Client: A tyrosine lies among acidic residues on my target, a lipocalin-like domain-containing protein from Cyclobacteriaceae.

The target sequence is: MKRPTLIYLLGMFLSSCALLEDNNSQVSTEVRNSSELTEILTSATGLSIITFIEDGRDKTSQFSGYIFSFNTDGSVRASLNGIDISGTYRVFRDDGRLELEMDFPLNSPLYELDDDWYFESKTSDTLSFEDSGDRLVFQF

My starting minibinder is: SFEEAKAIADMAIDAVRNENLSDEELKAIHRAVKIHFRKETKKDPELRRYAKRLLKRLVMAILEKMAQ

In silico complex, binder last:
């Protein structure tokens, strides 16, 4: 009946009021701000994961066939064989680096993507992200 | 710190395993720990990698509990 641990954990975060400012005022020919990265993501007709490395292990095949669509409302949808899994995303700058935050349901096969991913590079057909040695690469 | 992250994860996992929490409460614990870890590890890649492994252990405990 008593839930002191749950109350304590929730209390640790409830007093925080976070105001996030989007640094989209800069104009750049490369991916330098959150608005540019968001535009790249939302303009794609569908993205595939071509690389996923976690703790030094190549887990790319776990995402085979999923097509990701990033929407301007902050939702991301992954589709495989007519089944959709929906999550949310945010793009922001943190400590001088662009980040893609994705949130997926903890009981879904996509939960391993639920994380903050530092933007690393863009080519004509890929977007590469990194997080503490883990790798995530989308292909257009 | 590593010790602080481990203590938080251990406390959360213990609560998941030993308290009769609803699915909604389990999801709330997950969200709270996830947000805290992301905030606290922003500037420390090695701590971030460690915290990610701790969070996965918490998720495994939650999923086991939800399957019961």
């Amino acid at each position: 009946m008593k839930r002191p641990t749950l109350i304590y954990l929730l209390g640790m975060f409830l007093s925080s009021c976070a105001l996030l400012e989007d640094n989209n005022s800069q104009v750049s020919t490369e991916v330098r701000n959150s608005s540019e990265l968001t535009e790249i993501l939302t303009s794609a007709t569908g993205l595939s994961i071509i690389t996923f490395i976690e703790d030094g292990r190549d887990k790319t095949s776990q995402f085979s066939g999923y097509i990701f669509s990033f929407n301007t409302d902050g939702s991301v949808r992954a589709s495989l064989n007519g089944i959709d899994i929906s999550g949310t995303y945010r793009v922001f700058r943190d400590d001088g680096r662009l980040e893609l935050e994705m949130d997926f349901p903890l009981n879904s096969p996509l939960y391993e993507l639920d994380d903050d991913w530092y933007f690393e590079s863009k080519t004509s057909d890929t977007l590469s992200f990194e997080d503490s040695g883990d790798r995530l690469v989308f292909q257009f | 710190s590593f010790e602080e992250a481990k203590a938080i994860a251990d406390m959360a996992i213990d609560a998941v395993r030993n308290e009769n929490l609803s699915d909604e409460e389990l999801k709330a614990i997950h969200r709270a720990v996830k947000i805290h870890f992301r905030k606290e590890t922003k500037k420390d890649p090695e701590l971030r990698r460690y915290a990610k492994r701790l969070l996965k252990r918490l998720v495994m405990a939650i999923l086991e509990k939800m399957a019961q």

How do they meet?

Consultant: Every structure and outcome here is computed, with nothing measured in a lab. That tyrosine, Tyr111, meets binder His30 and Val59. Lysines and arginines on binder helices 2 and 3 pair with target carboxylates, while helices 1 and 2 touch the target's largely hydrophobic N-terminal stretch. This design is our first baseline.

Client: What is the expected outcome of swapping in Glu25Asp, Arg38Lys and Arg49Asn?

Consultant: Probably diminished binding. In helix 2, the shorter Asp25 loses target Arg3 and Leu6. Binder Arg38 engages target Asp114, Asp115 and Asp116, whereas lysine, lacking the broad guanidinium group, keeps only Asp116. Position 49 stays marginal. Either loss could matter, and the baseline stands.

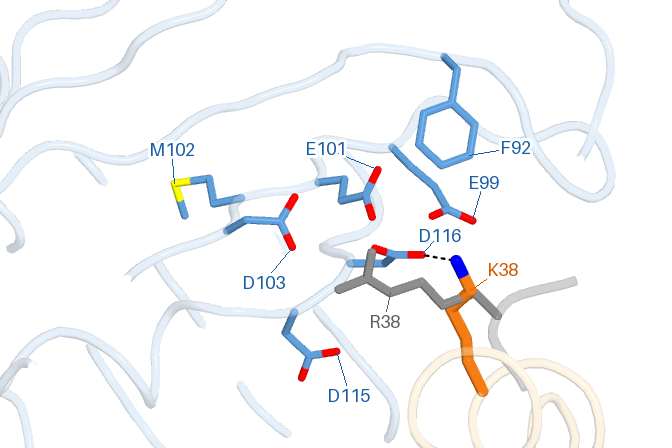
Arg38Lys is shown near target Asp103, Asp115 and Asp116, with the old side chain gray, the new one orange and target residues blue. The close-ups each come from a single predicted structure, whose polar contacts are dashed; the text follows the consensus of the predictions, so the two can differ.

Client: Does Lys39His undermine what the baseline does well?

Consultant: No, it is predicted to keep pace. Lys39, in binder helix 2, only grazes target Ser16, and histidine finds no lasting partner, so there seems little to lose. The swap is not kept.

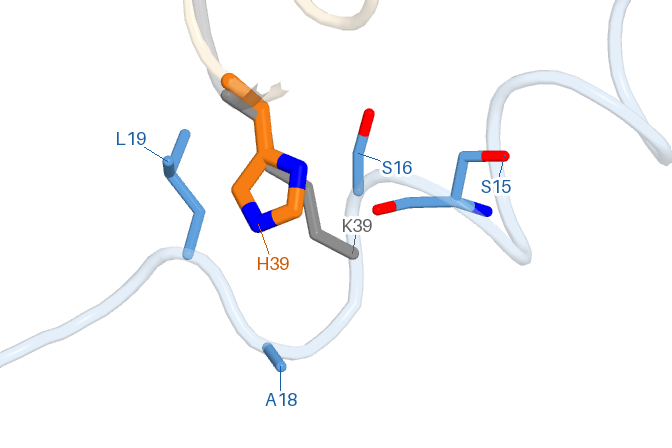
Lys39His is shown with target Ser15, Ser16, Ala18 and Leu19.

Client: If the binder carried Ser1Gly, would binding get stronger?

Consultant: Yes, it is predicted to get stronger. Neither residue holds the target from this N-terminal loop. Elsewhere, binder Arg31 and Ile35 gain packing against target Phe13, and binder Ala32 against target Leu9, so the effect may be indirect. Gly1 joins the baseline.

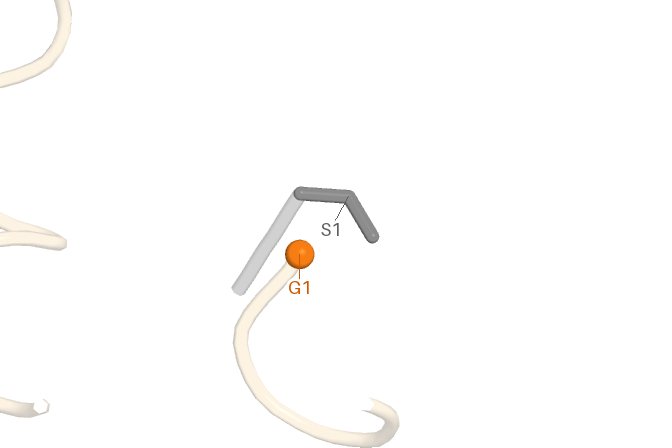
Ser1Gly is shown with no target residue close enough to draw.

Client: Is binding enhanced by Arg49Lys?

Consultant: No, predicted binding is essentially unaltered. In binder helix 3, a hydrogen bond to the backbone of target Ser132 becomes a packing contact with that serine, and binder Arg31 leaves target Phe13. Neither lost contact appears essential. The baseline keeps Arg49.

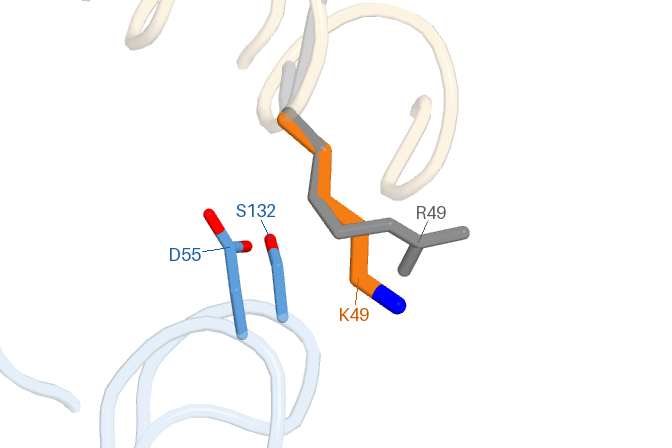
Arg49Lys is shown beside target Asp55 and Ser132.

Client: What should I expect from Lys34Leu, Ile35Arg and Arg38Val?

Consultant: Probably greatly diminished binding. In the baseline's helix 2, Lys34 forms salt bridges with target Asp103 and Asp114, and Arg38 reaches those plus Asp115 and Asp116. Binder Ile35 rests on target Phe13. This design cannot be placed reliably, so its contacts are unknown. Offering hydrocarbon to carboxylates and charge to a hydrophobic patch plausibly suits neither, but no single swap can be blamed.

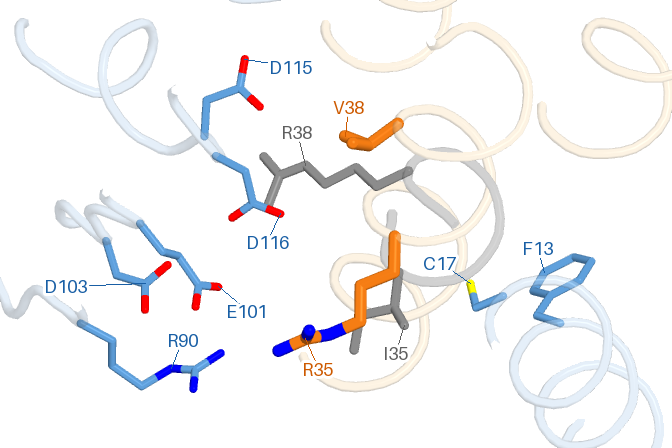
Arg38Val and Ile35Arg are shown with target Phe13, Asp103, Asp115 and Asp116.

Client: Do Asn20Ala, Lys56Ser and Leu63Val undermine the baseline?

Consultant: Yes, they undermine its predicted binding. In helix 3, Ser56 gives up the salt bridge to target Glu54, and the smaller Val63 keeps target Asn107 but loses Leu106. Loop position 20 loses only a faint touch on target Met1. Binder Ala15 also leaves target Thr5. Binder Ile62 picks up Leu106, apparently without making up the difference.

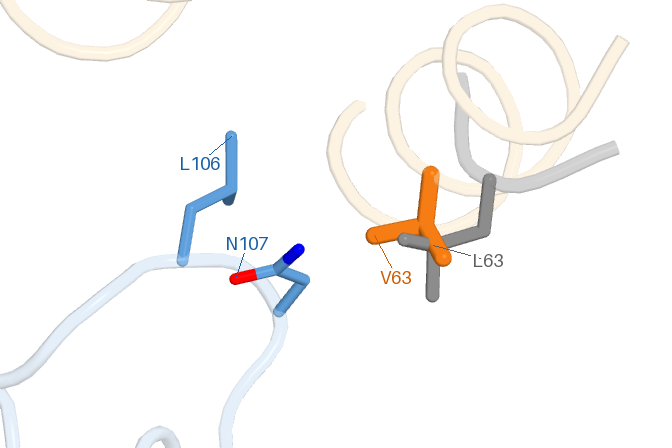
Leu63Val is shown beside target Leu106 and Asn107.

Client: Would binding get stronger with Ala12Pro, Arg31Trp and Lys56Gln?

Consultant: No, it is expected to weaken instead. Trp31 fails to take over the packing on target Phe13, and neutral Gln56 loses target Glu54. Binder Ala12 only skims target Leu9, but proline may distort helix 1, which would fit binder Met11 and Ala15 leaving target Thr5. These effects cannot be separated.

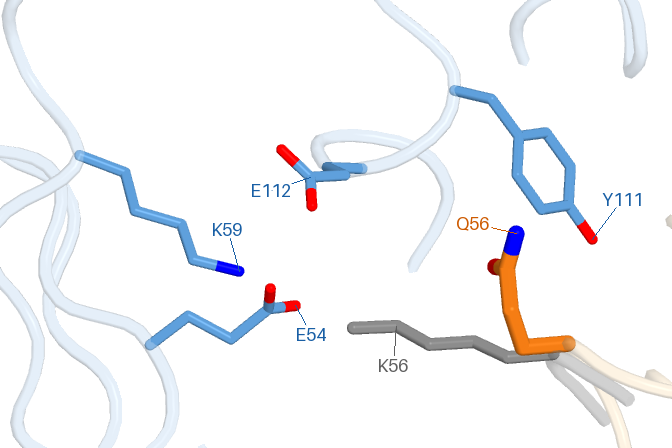
Lys56Gln is shown with target Glu54, Lys59, Tyr111 and Glu112.

Client: Does Asp23Asn enhance binding?

Consultant: No, modelled binding is essentially unaltered. Neither side chain has a stable target partner at this spot in helix 2, which probably explains why removing the charge matters little. The baseline stays.

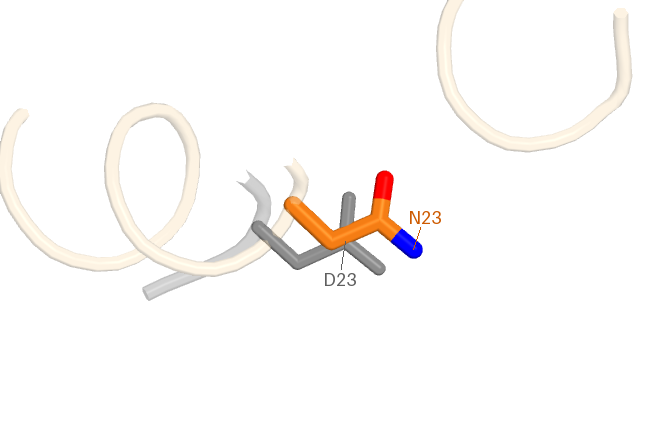
Asp23Asn is shown without target residues, as none lies near enough.

Client: What is the expected outcome of His30Leu, Pro45Met and Arg48Phe?

Consultant: Probably much weaker binding, with no dependable placement on the target. Binder His30 nestles against target Leu106 and Tyr111 and hydrogen-bonds to the tyrosine. In binder helix 3, Arg48 pairs with target Asp115 and Asp131, while Pro45 just brushes target Ser132. Leucine cannot supply that hydrogen bond, nor phenylalanine those salt bridges, so both are plausible causes.

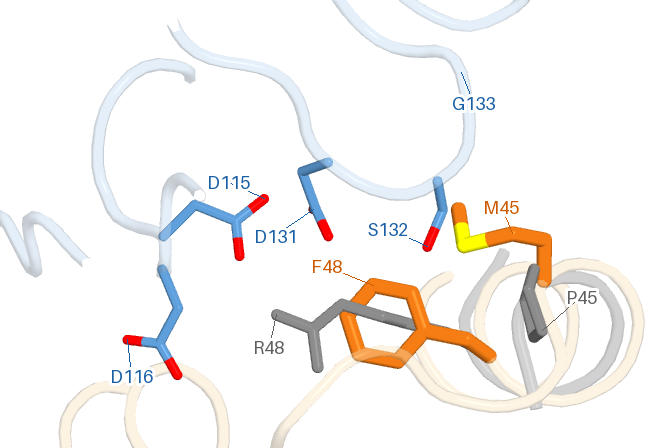
Arg48Phe and Pro45Met are overlaid on the baseline's pose near target Asp115, Asp131 and Ser132.

Client: Does Arg31Glu undermine the baseline?

Consultant: No, it keeps pace in the prediction. This helix 2 position trades packing on target Phe13 for a like charge near target Asp103. Binder Ile29 and Ala32 also leave target Leu9, and binder Ile35 leaves Phe13. That looks costly, so these contacts may contribute little. The baseline is unchanged.

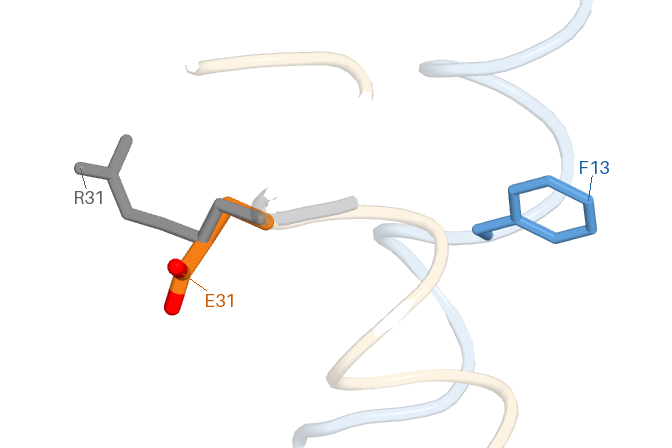
Arg31Glu is shown beside target Phe13.

Client: If the binder carried Glu19Gln, would it bind more strongly?

Consultant: No, computed binding stays about the same, and the swap is set aside. This loop position loses its glancing contacts with target Lys2 and Thr5, and binder helix 1 loses packing on target Thr5 and Tyr8. Again, the target's N-terminal stretch seems to count for little.

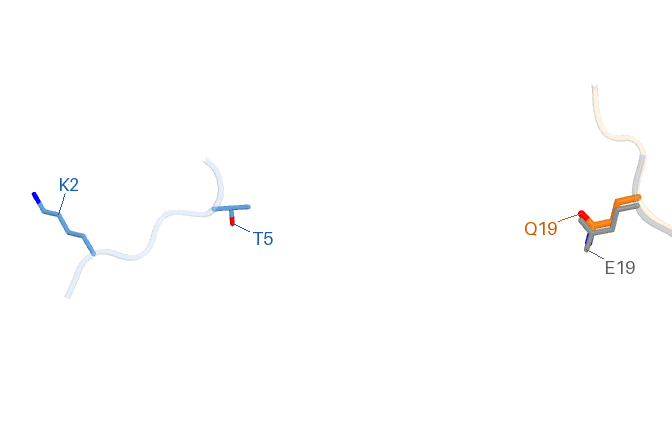
Glu19Gln is shown with target Lys2 and Thr5.

Client: Is binding enhanced by Ile35Gln, Pro45Glu and Arg48Ala?

Consultant: No, predicted binding is sharply diminished. Ala48 loses the salt bridges to target Asp115 and Asp131, Gln35 leaves target Phe13, and Glu45 finds no partner. The binder shifts, and its His30 parts from target Tyr111, though new contacts form with target Phe13, Leu106 and Asp116. Removing a positive charge and adding a negative one near an acidic patch may drive that shift.

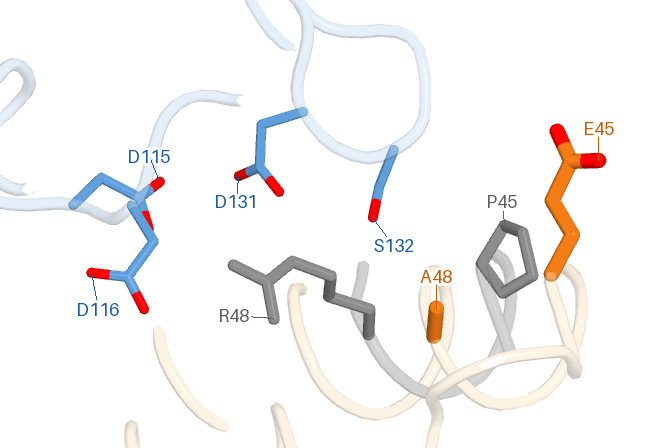
Arg48Ala and Pro45Glu are shown with target Asp115, Asp116, Asp131 and Ser132.

Client: What outcome is expected for His30Met, Lys52Arg and Lys56Leu?

Consultant: Probably a large loss of binding. No trustworthy arrangement emerges, so only the old contacts guide us. Binder Lys52, in helix 3, sits among target Asp115, Asp131 and Asp134, where arginine keeps the charge but may fit differently. Met30 cannot reproduce histidine's hydrogen bond to target Tyr111, and Leu56 has no charge for target Glu54. Any of these could contribute.

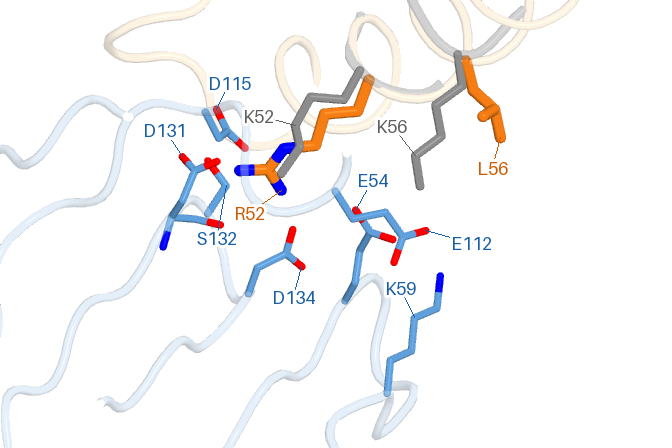
Lys52Arg and Lys56Leu are overlaid on the baseline's pose near target Glu54, Asp115, Asp131 and Asp134.

Client: Do His30Arg, Arg48Tyr and Ile62Trp undermine what the baseline does well?

Consultant: Yes, they are predicted to undermine it severely, leaving the binder's position uncertain. Arg30 may be too long for histidine's place against target Leu106 and Tyr111, and Tyr48 lacks the charge for target Asp115 and Asp131. Trp62 adds bulk where isoleucine scarcely reaches Leu106. Their separate shares are unknown.

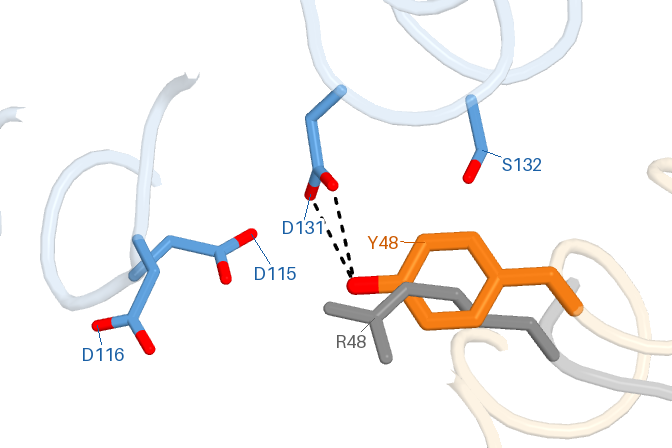
Arg48Tyr is shown with target Asp115, Asp116, Asp131 and Ser132.

Client: Would Ile29Lys make binding stronger?

Consultant: No, it is expected to stay about the same. Ile29, in binder helix 2, lies against target Leu6 and Leu9, and lysine holds neither. Helix 1 also loses target Thr5 and Tyr8. This hydrophobic packing appears dispensable, though the baseline retains Ile29.

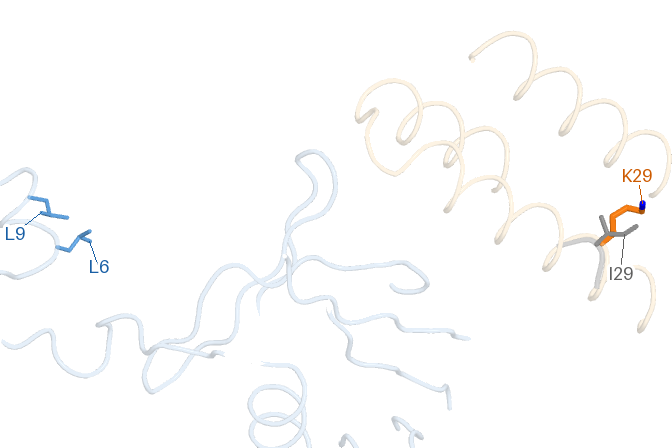
Ile29Lys is shown beside target Leu6 and Leu9.

Client: Is binding enhanced by Arg31Glu, Phe37Leu and Met60Ala?

Consultant: Yes, predicted binding is enhanced, and all three enter the baseline. Glu31 again leaves target Phe13 and sits near target Asp103. Binder positions 37 and 60, in helices 2 and 3, have no persistent target contact before or after. Binder Pro45 settles on target Ser132, while packing on target Thr5 and Leu6 is lost. These contacts don't explain the gain. Since Arg31Glu alone changes little, one or both smaller side chains probably contribute, perhaps by adjusting how the helices pack.

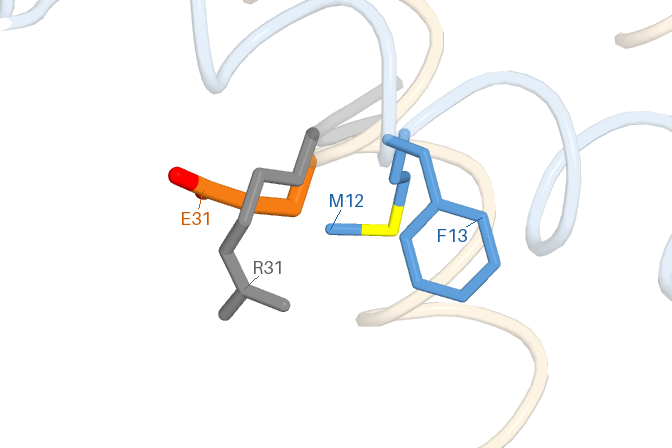
Arg31Glu is shown with target Met12 and Phe13.

Client: Which design is best overall?

Consultant: The one carrying Ser1Gly, Arg31Glu, Phe37Leu and Met60Ala. Its interface is confidently modelled, and its predicted binding is far better than the starting design's.

Its sequence is: GFEEAKAIADMAIDAVRNENLSDEELKAIHEAVKIHLRKETKKDPELRRYAKRLLKRLVAAILEKMAQ

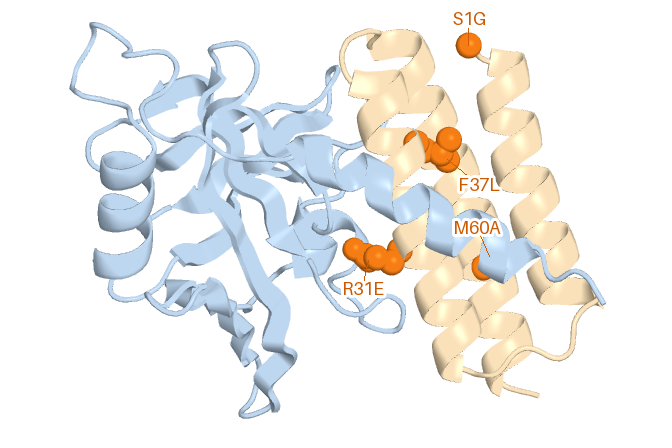
The whole complex is shown with the target pale blue, the binder pale orange and the side chains that differ from the start as orange spheres.

Client: What does this target want from a binder?

Consultant: The predictions favor long, positive side chains facing its acidic surface. On binder helix 2, Lys34 and Arg38 cover target Asp103, Asp114 and Asp115. On helix 3, Arg48 and Lys52 cover target Asp115, Asp131 and Asp134, and binder Lys56 reaches target Glu54 and Glu112. Binder Lys42, Lys43 and Arg53 extend this network, though no swap tests them.

Around target Tyr111 and Leu106, they favor binder His30, which both packs and hydrogen-bonds, alongside the aliphatic Val59 and Leu63. Away from the interface, they favor Gly1, and the smaller Leu37 and Ala60 in combination with Glu31. Contacts with the target's N-terminal stretch look negotiable.

Every predicted loss comes from grouped swaps, so individual requirements remain inferences. On that evidence, avoid replacing binder His30, shortening or neutralizing the central lysines and arginines, or putting proline in the middle of a helix.